# Fitting a minibinder to a phage-associated protein

A tryptophan offers its broad ring from a helix of our target, a putative phage-associated protein from Gammaproteobacteria. A 64-residue minibinder lays one helix across that ring and another along a neighbouring, partly hydrophobic surface.

Target sequence: MANSVDVARELLKLANKDGKSLTNMQLQKLVYIAHGLHLAYHDKPLLDEEVSAWKHGPVIPKVYYAFKQYLNTAIDTQTEGSPQLGFSSDEIDSIRGAYDNFAKFNGWTLRNITHKEGSPWWKVWYDRKGRETFNAIIPNSVIKEHYLTIKETGKATIL

Starting binder: MTVDEYFPGVPPNSPRRQAYLYAQALMRNGLAQEPSPETDAKAREVEAEWIRDYGSDNPFARRR

Predicted structure:
């Protein structure tokens, strides 16, 4: 289990190494996907805080506020992506799983694929009245069940 | 191209390799699209709305 902002900084470090940029919204979805992969493949939470259901999909609030100064523009990955962190090999596997495969998508695409009917976000937003509750929690059990189904079936239509 | 060719030396059941298949499936089914000027514009618009809705101030402090 790792600090959520440290996971976000690791993603920014990877982007910096590749000469790529990420926005705050992309970062939220990548951190969420890494967390879902870790729950399914390594049977434990990646993040030290809960994922929240916001209007445009899953969010990690501490990560949002850590980078809000950039608004909707690219985060300065050289400045923000330089933490010296001791992630386990399992944690790196999950972070790389999200980064290598989903960092190429912009915030619109990442929002859409994490914000559809049947997703963990949707279940909280509509089935658990998250749309009426500020910062409603998406439980790790709901995220894990969803990502285990993807792992077991090999089929992903939503994240 | 096989996933082995894309991720040489990465174990087959790892999240890195398996998430590659998930991303390919999403794209193949039209559920995810690589960036384009049109979707980049949509991303900027939705991201700006998101920032306005959740502000530069800590909304949790203001809602207490």

Every structure and binding verdict here is computed, not measured. Each design mutates the baseline, the best binder so far. The tryptophan is the target's W108.

## Y to S at position 54, P to W at 59, R to E at 63

Is this design predicted to outperform the baseline? No, it is on par, and the baseline stays. Binder S54 gives up contact with target W54 and a hydrogen bond to K55's backbone. Binder W59 moves onto those same residues, perhaps compensating.

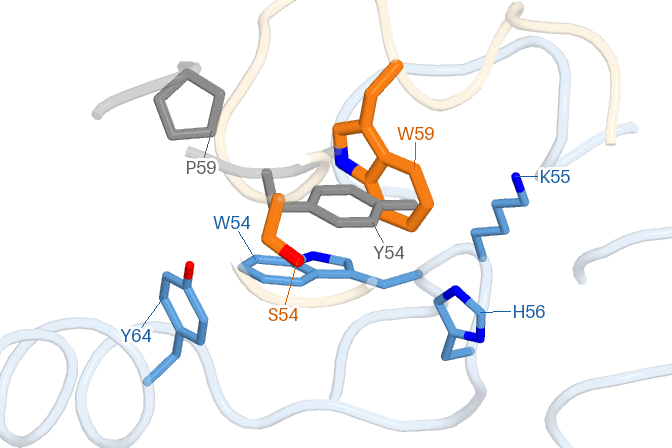
Y to S at 54 and P to W at 59 (old side chains gray, new orange), with target W54, K55 and Y64 in blue. Dashes in these pictures mark polar contacts in a single prediction; a bond that most other predictions lack is treated as absent in the text.

## P to L at position 15, A to S at 43, D to G at 57

Does the binder become less sticky? No, it is predicted to be stickier and becomes the baseline. In the first helix, L15 keeps proline's target neighbours: L37, Y41, D93 and S94. In the second, S43 adds hydrogen bonds to the target backbone at G107 and W108, which alanine's methyl cannot make. Either may help; G57 only grazes the target.

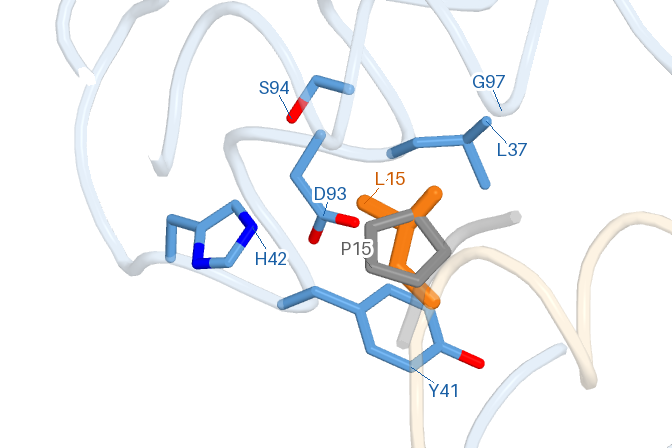
P to L at 15, with target L37, Y41, D93 and S94.

## Y to W at position 22, P to T at 35, A to Y at 48

Would binding be better or worse? Worse, the prediction says. Binder W22 reaches further, to target Y147, K151 and L159, but loses tyrosine's hydrogen bond to target Y41. That bond may matter more than bulk. Binder positions 35 and 48 stay peripheral.

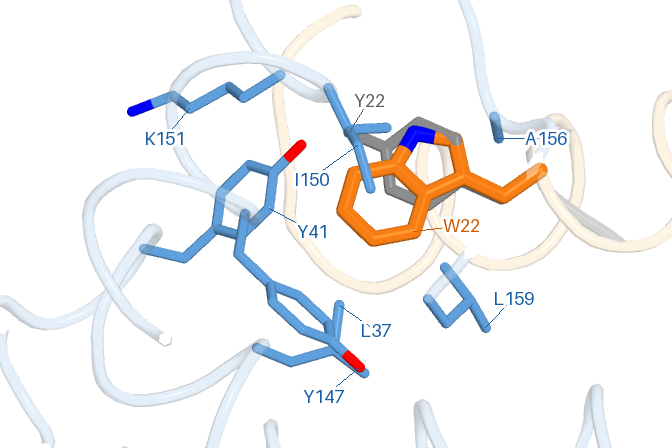
Y to W at 22, with target Y41, Y147, K151 and L159.

## L to I at position 15, R to W at 16, P to Y at 35, G to S at 57

Which binds more tightly, this design or the baseline? The baseline, as modelled. Binder I15 keeps leucine's contacts and adds target H42. Binder W16 trades arginine's salt bridge with target D100 for a hydrogen bond, a possible cost despite removing a positive charge beside target R96.

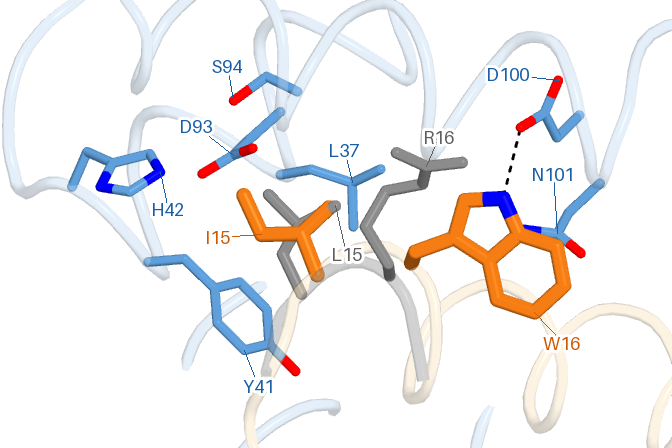
L to I at 15 and R to W at 16, with target Y41, H42 and D100.

## N to M at position 13, L to Q at 26, M to S at 27, D to T at 40

Does this design beat the baseline? No, it is predicted to underperform. Binder Q26 leaves target A156 and T157 for I113, S27 largely withdraws from target K104 and F105, and T40 loses the hydrogen bond to target N106. Polar replacements at 26 and 27 probably suit these greasy contacts poorly.

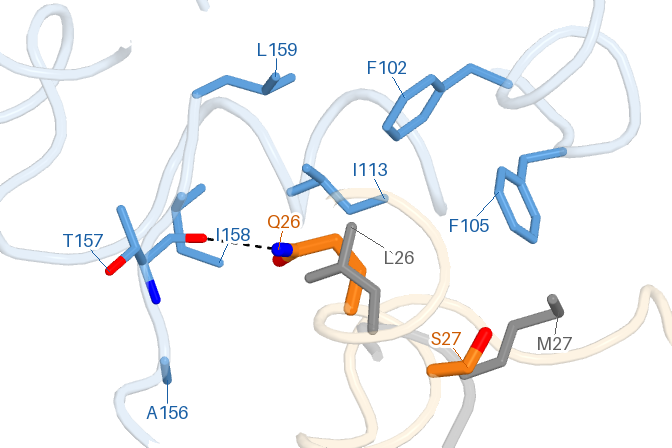
L to Q at 26 and M to S at 27, with target F105, I113, A156 and T157.

## A to I at position 23, A to G at 32, E to K at 34, P to D at 35

Is the binder now less sticky? Yes, far less by prediction, with no reliable placement on the target. In the baseline, binder A23 sits against target N101 and F102, and A32 against F105. Crowding or a loosened loop could be responsible, but no modelled contacts can tell us.

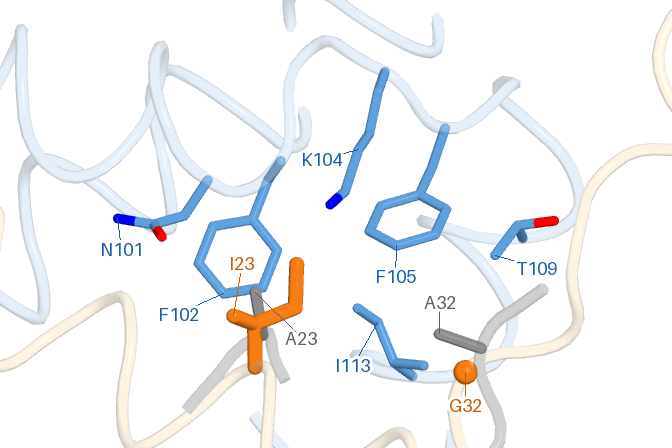
A to I at 23 and A to G at 32, with target N101, F102 and F105.

## Q to D at position 18, Q to H at 33, P to L at 35

Do these mutations help or hurt? They hurt predicted binding. Binder D18 gains a hydrogen bond to target Y41, while Y22 loses touch with target L37. The binder's loop positions 33 and 35 contribute little before or after, so the contacts leave the decline unclear.

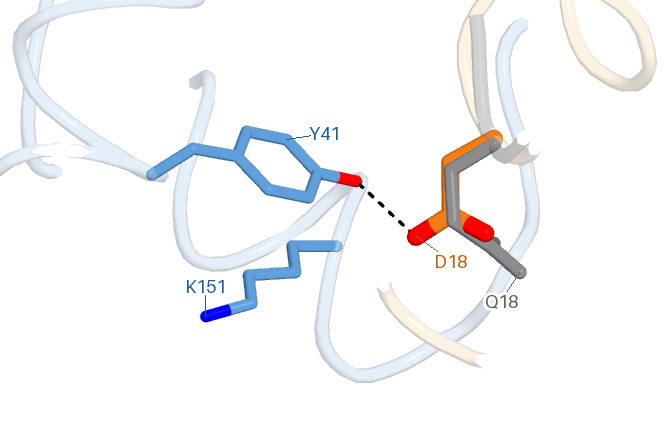
Q to D at 18, with target Y41 and K151.

## Q to I at position 33, E to Y at 49, W to L at 50

Which holds tighter, variant or baseline? The baseline, by a wide predicted margin; the variant finds no convincing pose. Tyrosine cannot reproduce binder E49's salt bridge with target K55, and leucine is smaller than the ring spanning target M25, W54 and Y64. Their effects cannot be separated here.

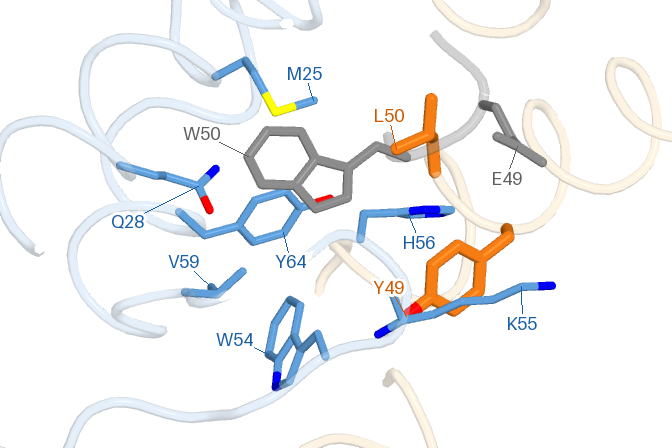
W to L at 50 and E to Y at 49, with target M25, W54, K55 and Y64.

## L to F at position 15, D to S at 40, A to E at 48

Does this design outperform the baseline? No, its predicted binding is weaker. Binder F15 meets the same residues as leucine, and E48 remains marginal. Binder S40, like threonine earlier, loses the hydrogen bond to target N106, suggesting that aspartate is useful there.

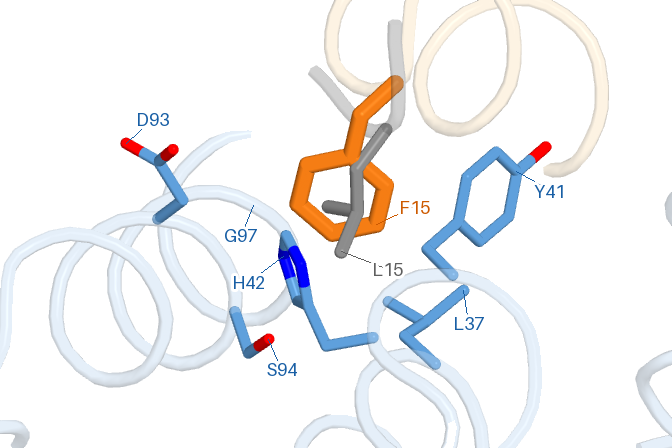
L to F at 15, with target L37, Y41, D93 and S94.

## L to F at position 15, P to Y at 35, F to Y at 60

Does stickiness fall? Yes, sharply, in the prediction. Binder F15 again keeps its neighbours, Y35 skims target K104, and Y60 loses target R131 while retaining E132 through F134. These small shifts do not explain so large a drop.

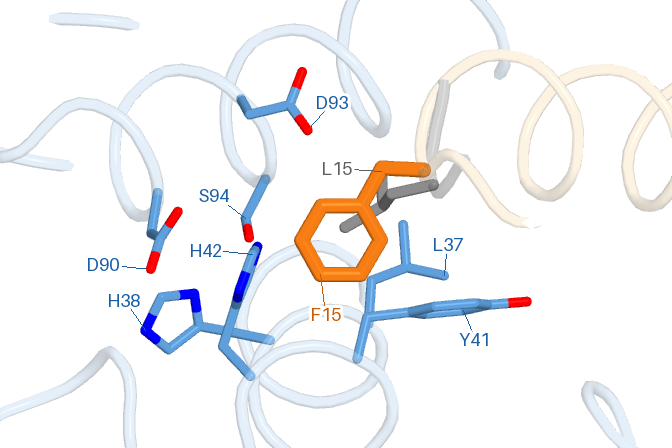
L to F at 15, with target L37, H38, Y41 and H42.

## E to L at position 34, W to E at 50, I to V at 51, F to R at 60

Would the binder do better or worse? Better, by prediction, making this the new baseline. Binder L34 settles against target K104, plausibly along its hydrocarbon stem. Yet E50 keeps only M25, W54 and Y64 of tryptophan's target partners, V51 keeps only L71, and R60 disengages. The contacts do not readily explain the gain.

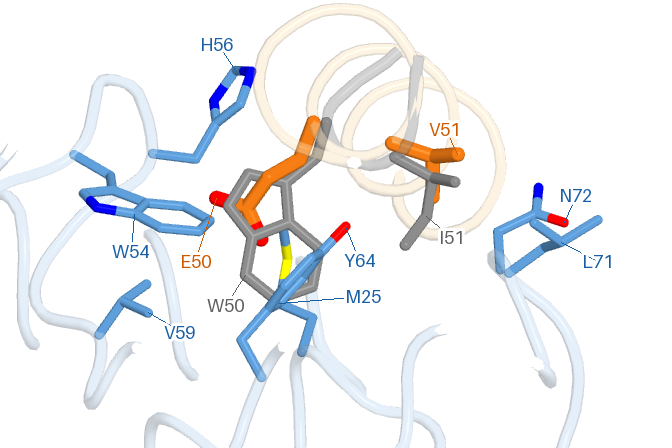
W to E at 50 and I to V at 51, with target M25, W54, Y64 and L71.

## A to P at position 32, E to G at 49, E to D at 50

Which is the tighter binder, this or the baseline? The baseline is predicted to be much tighter. Binder P32 still meets target F105, but G49 loses the salt bridge to target K55 and hydrogen bond to H56. The shorter D50 leaves target W54 and Y64. Glycine may also destabilize the helix.

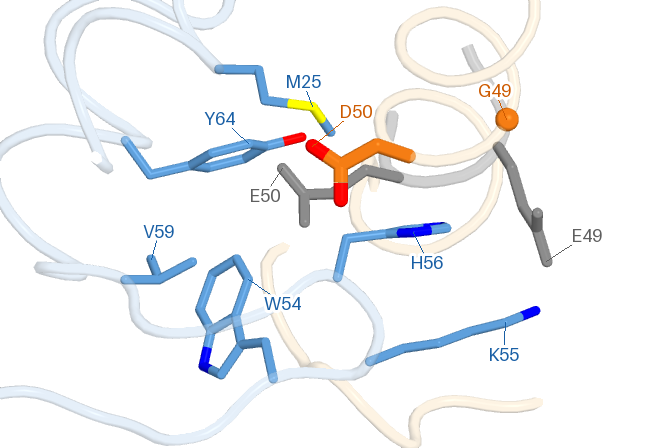
E to D at 50 and E to G at 49, with target W54, K55, H56 and Y64.

## L to P at position 15, L to E at 34, E to W at 50

Do these reversions outperform the baseline? No, they are predicted to underperform. Binder W50 regains a broad footprint, but P15 loses target S94 and E34 only brushes target K104. At least one of the replaced residues seems valuable, though we cannot say which.

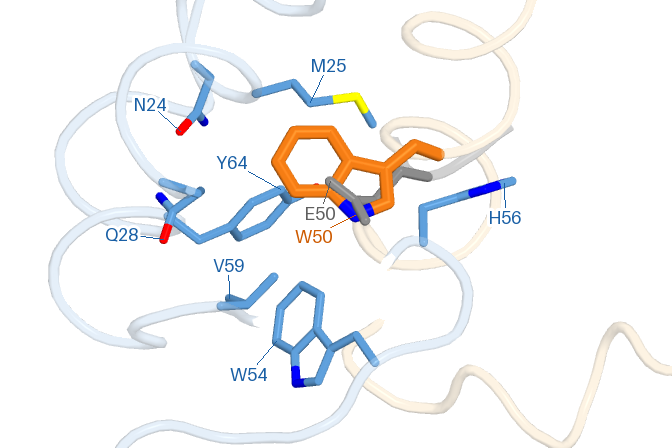
E to W at 50, with target N24, M25, H56 and Y64.

## L to K at position 15, R to M at 16, L to Y at 26, K to L at 42

Is this binder less sticky? Yes, much less, as computed. Binder K15 abandons the patch around target L37 and Y41, which probably disfavors a charge, and M16 loses the salt bridge to target D100. Binder Y26 and L42 retain their partners, pointing suspicion toward 15 and 16.

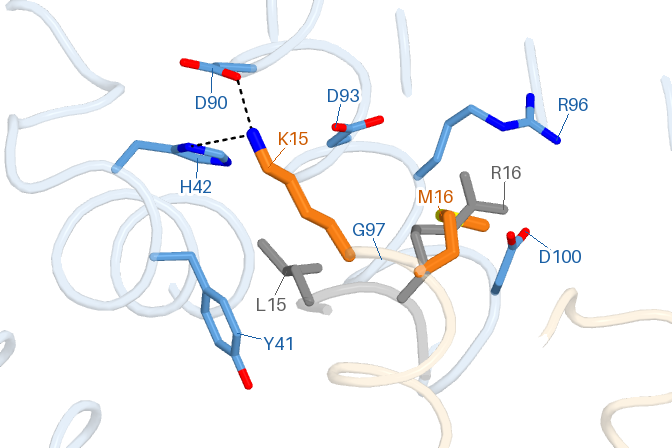
L to K at 15 and R to M at 16, with target Y41, D93 and D100.

## N to L at position 13, L to E at 34, R to W at 44, E to R at 47

Does binding improve or worsen? It is predicted to worsen greatly, with no trustworthy pose. In the baseline, binder E47 hydrogen-bonds to target T23 beside M25 and N72, while R44 bonds to N72 through backbone. A longer, oppositely charged residue at 47 is a plausible but unproven cause.

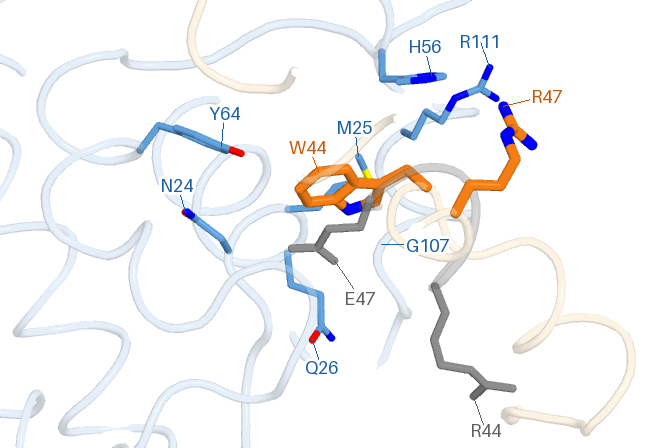
E to R at 47 and R to W at 44, with target N24, M25 and R111.

## G to R at position 57, R to Q at 63, R to N at 64

Which binds more tightly, variant or baseline? Neither; the predictions look equivalent, and the baseline stays. Binder R57 leans on target F134, Q63 grazes the same loop, and N64 makes no lasting contact. The binder's tail appears tolerant.

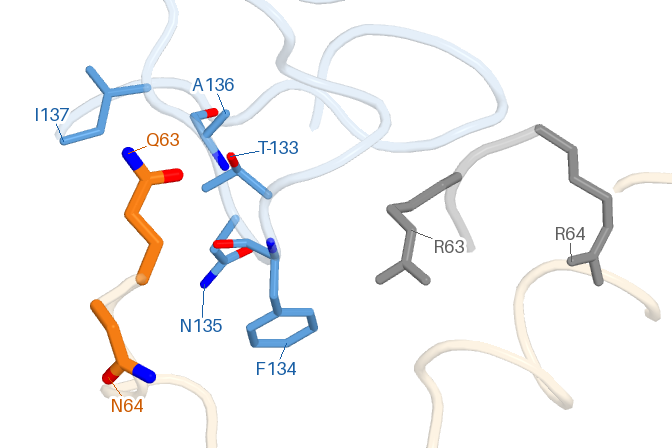
R to Q at 63 and R to N at 64, with target T133, F134 and N135.

## N to Q at position 13, R to K at 44, P to R at 59, R to W at 62

Does this design surpass the baseline? No, predicted binding is on par, so nothing carries forward. Binder K44 preserves the backbone hydrogen bond to target N72, and R59 still touches target F134. Binder W62 adds contact with target E132 through F134, without evident benefit.

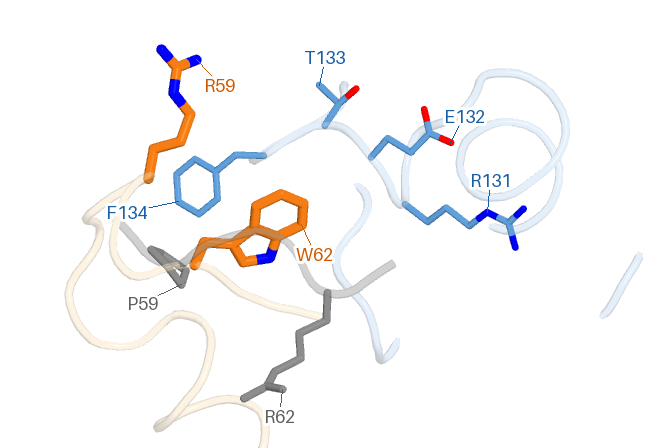
R to W at 62 and P to R at 59, with target E132, T133 and F134.

## A to M at position 19, A to I at 23, K to R at 42, E to Q at 50

Does the binder lose stickiness? Yes, according to the prediction. Binder R42 and Q50 keep their partners, though Q50 drops the charge. The larger M19 and I23 press against target N101 and F102, while binder Y22 loses its hydrogen bond to target Y41. Added bulk may be shifting the first helix.

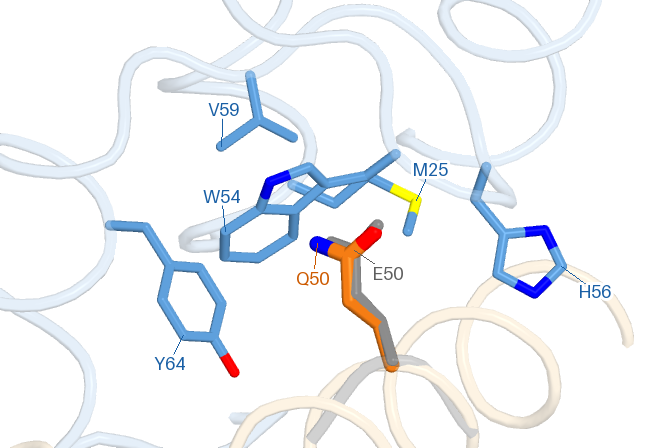
E to Q at 50, with target M25, W54 and Y64.

## Q to K at position 24, G to S at 55, G to D at 57

Would binding be better or worse? Neither; it should be similar by prediction, and the baseline stays. These binder positions go from glancing contact to none that persists, suggesting they carry little of the interface.

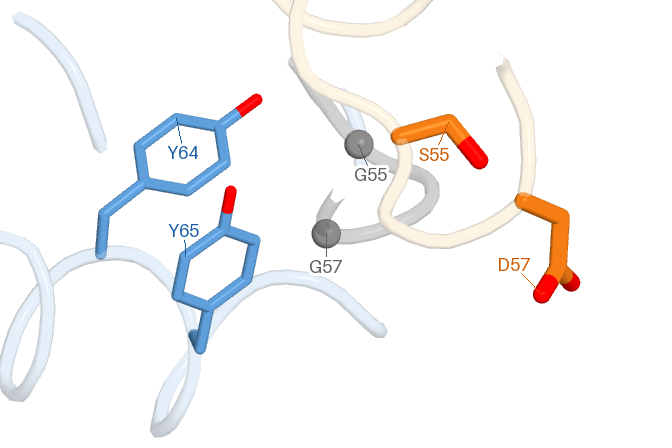
G to S at 55 and G to D at 57, with target Y64 and Y65.

## What the predictions favor

The best design carries L15, L34, S43, E50, V51, G57 and R60. Its interface is confidently modelled, and it is predicted to bind far better than the start.

Final binder: MTVDEYFPGVPPNSLRRQAYLYAQALMRNGLAQLPSPETDAKSREVEAEEVRDYGSGNPRARRR

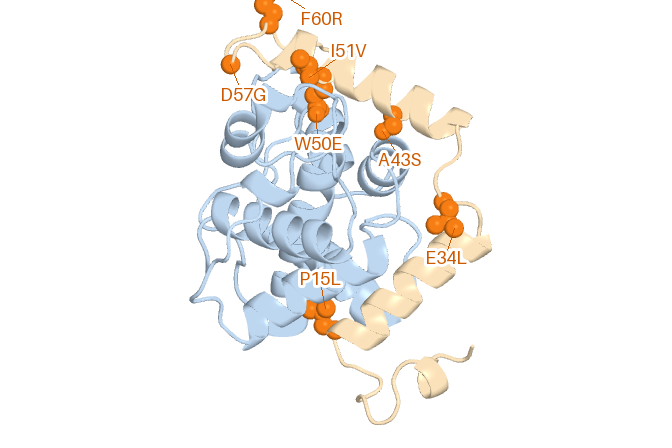
The final complex, target pale blue and binder pale orange, with mutated side chains as orange spheres.

Because the mutations come in groups, individual preferences are inferences. On the binder's first helix, the predictions favor leucine at 15 against target L37 and Y41, arginine at 16 for target D100, and tyrosine at 22 to hydrogen-bond with target Y41. They favor small residues at 19 and 23, and hydrophobic ones at 26, 27 and loop position 34.

On the second helix, they favor aspartate at 40 for target N106 and serine at 43 for the backbone around target W108. Glutamates suit 47, 49 and 50, facing target T23, K55 and M25 respectively.

The predictions argue against a charge at 15, crowding the first helix, and removing those glutamates. Extra contact from the tail brings no clear reward, and a larger footprint alone does not mean tighter predicted binding.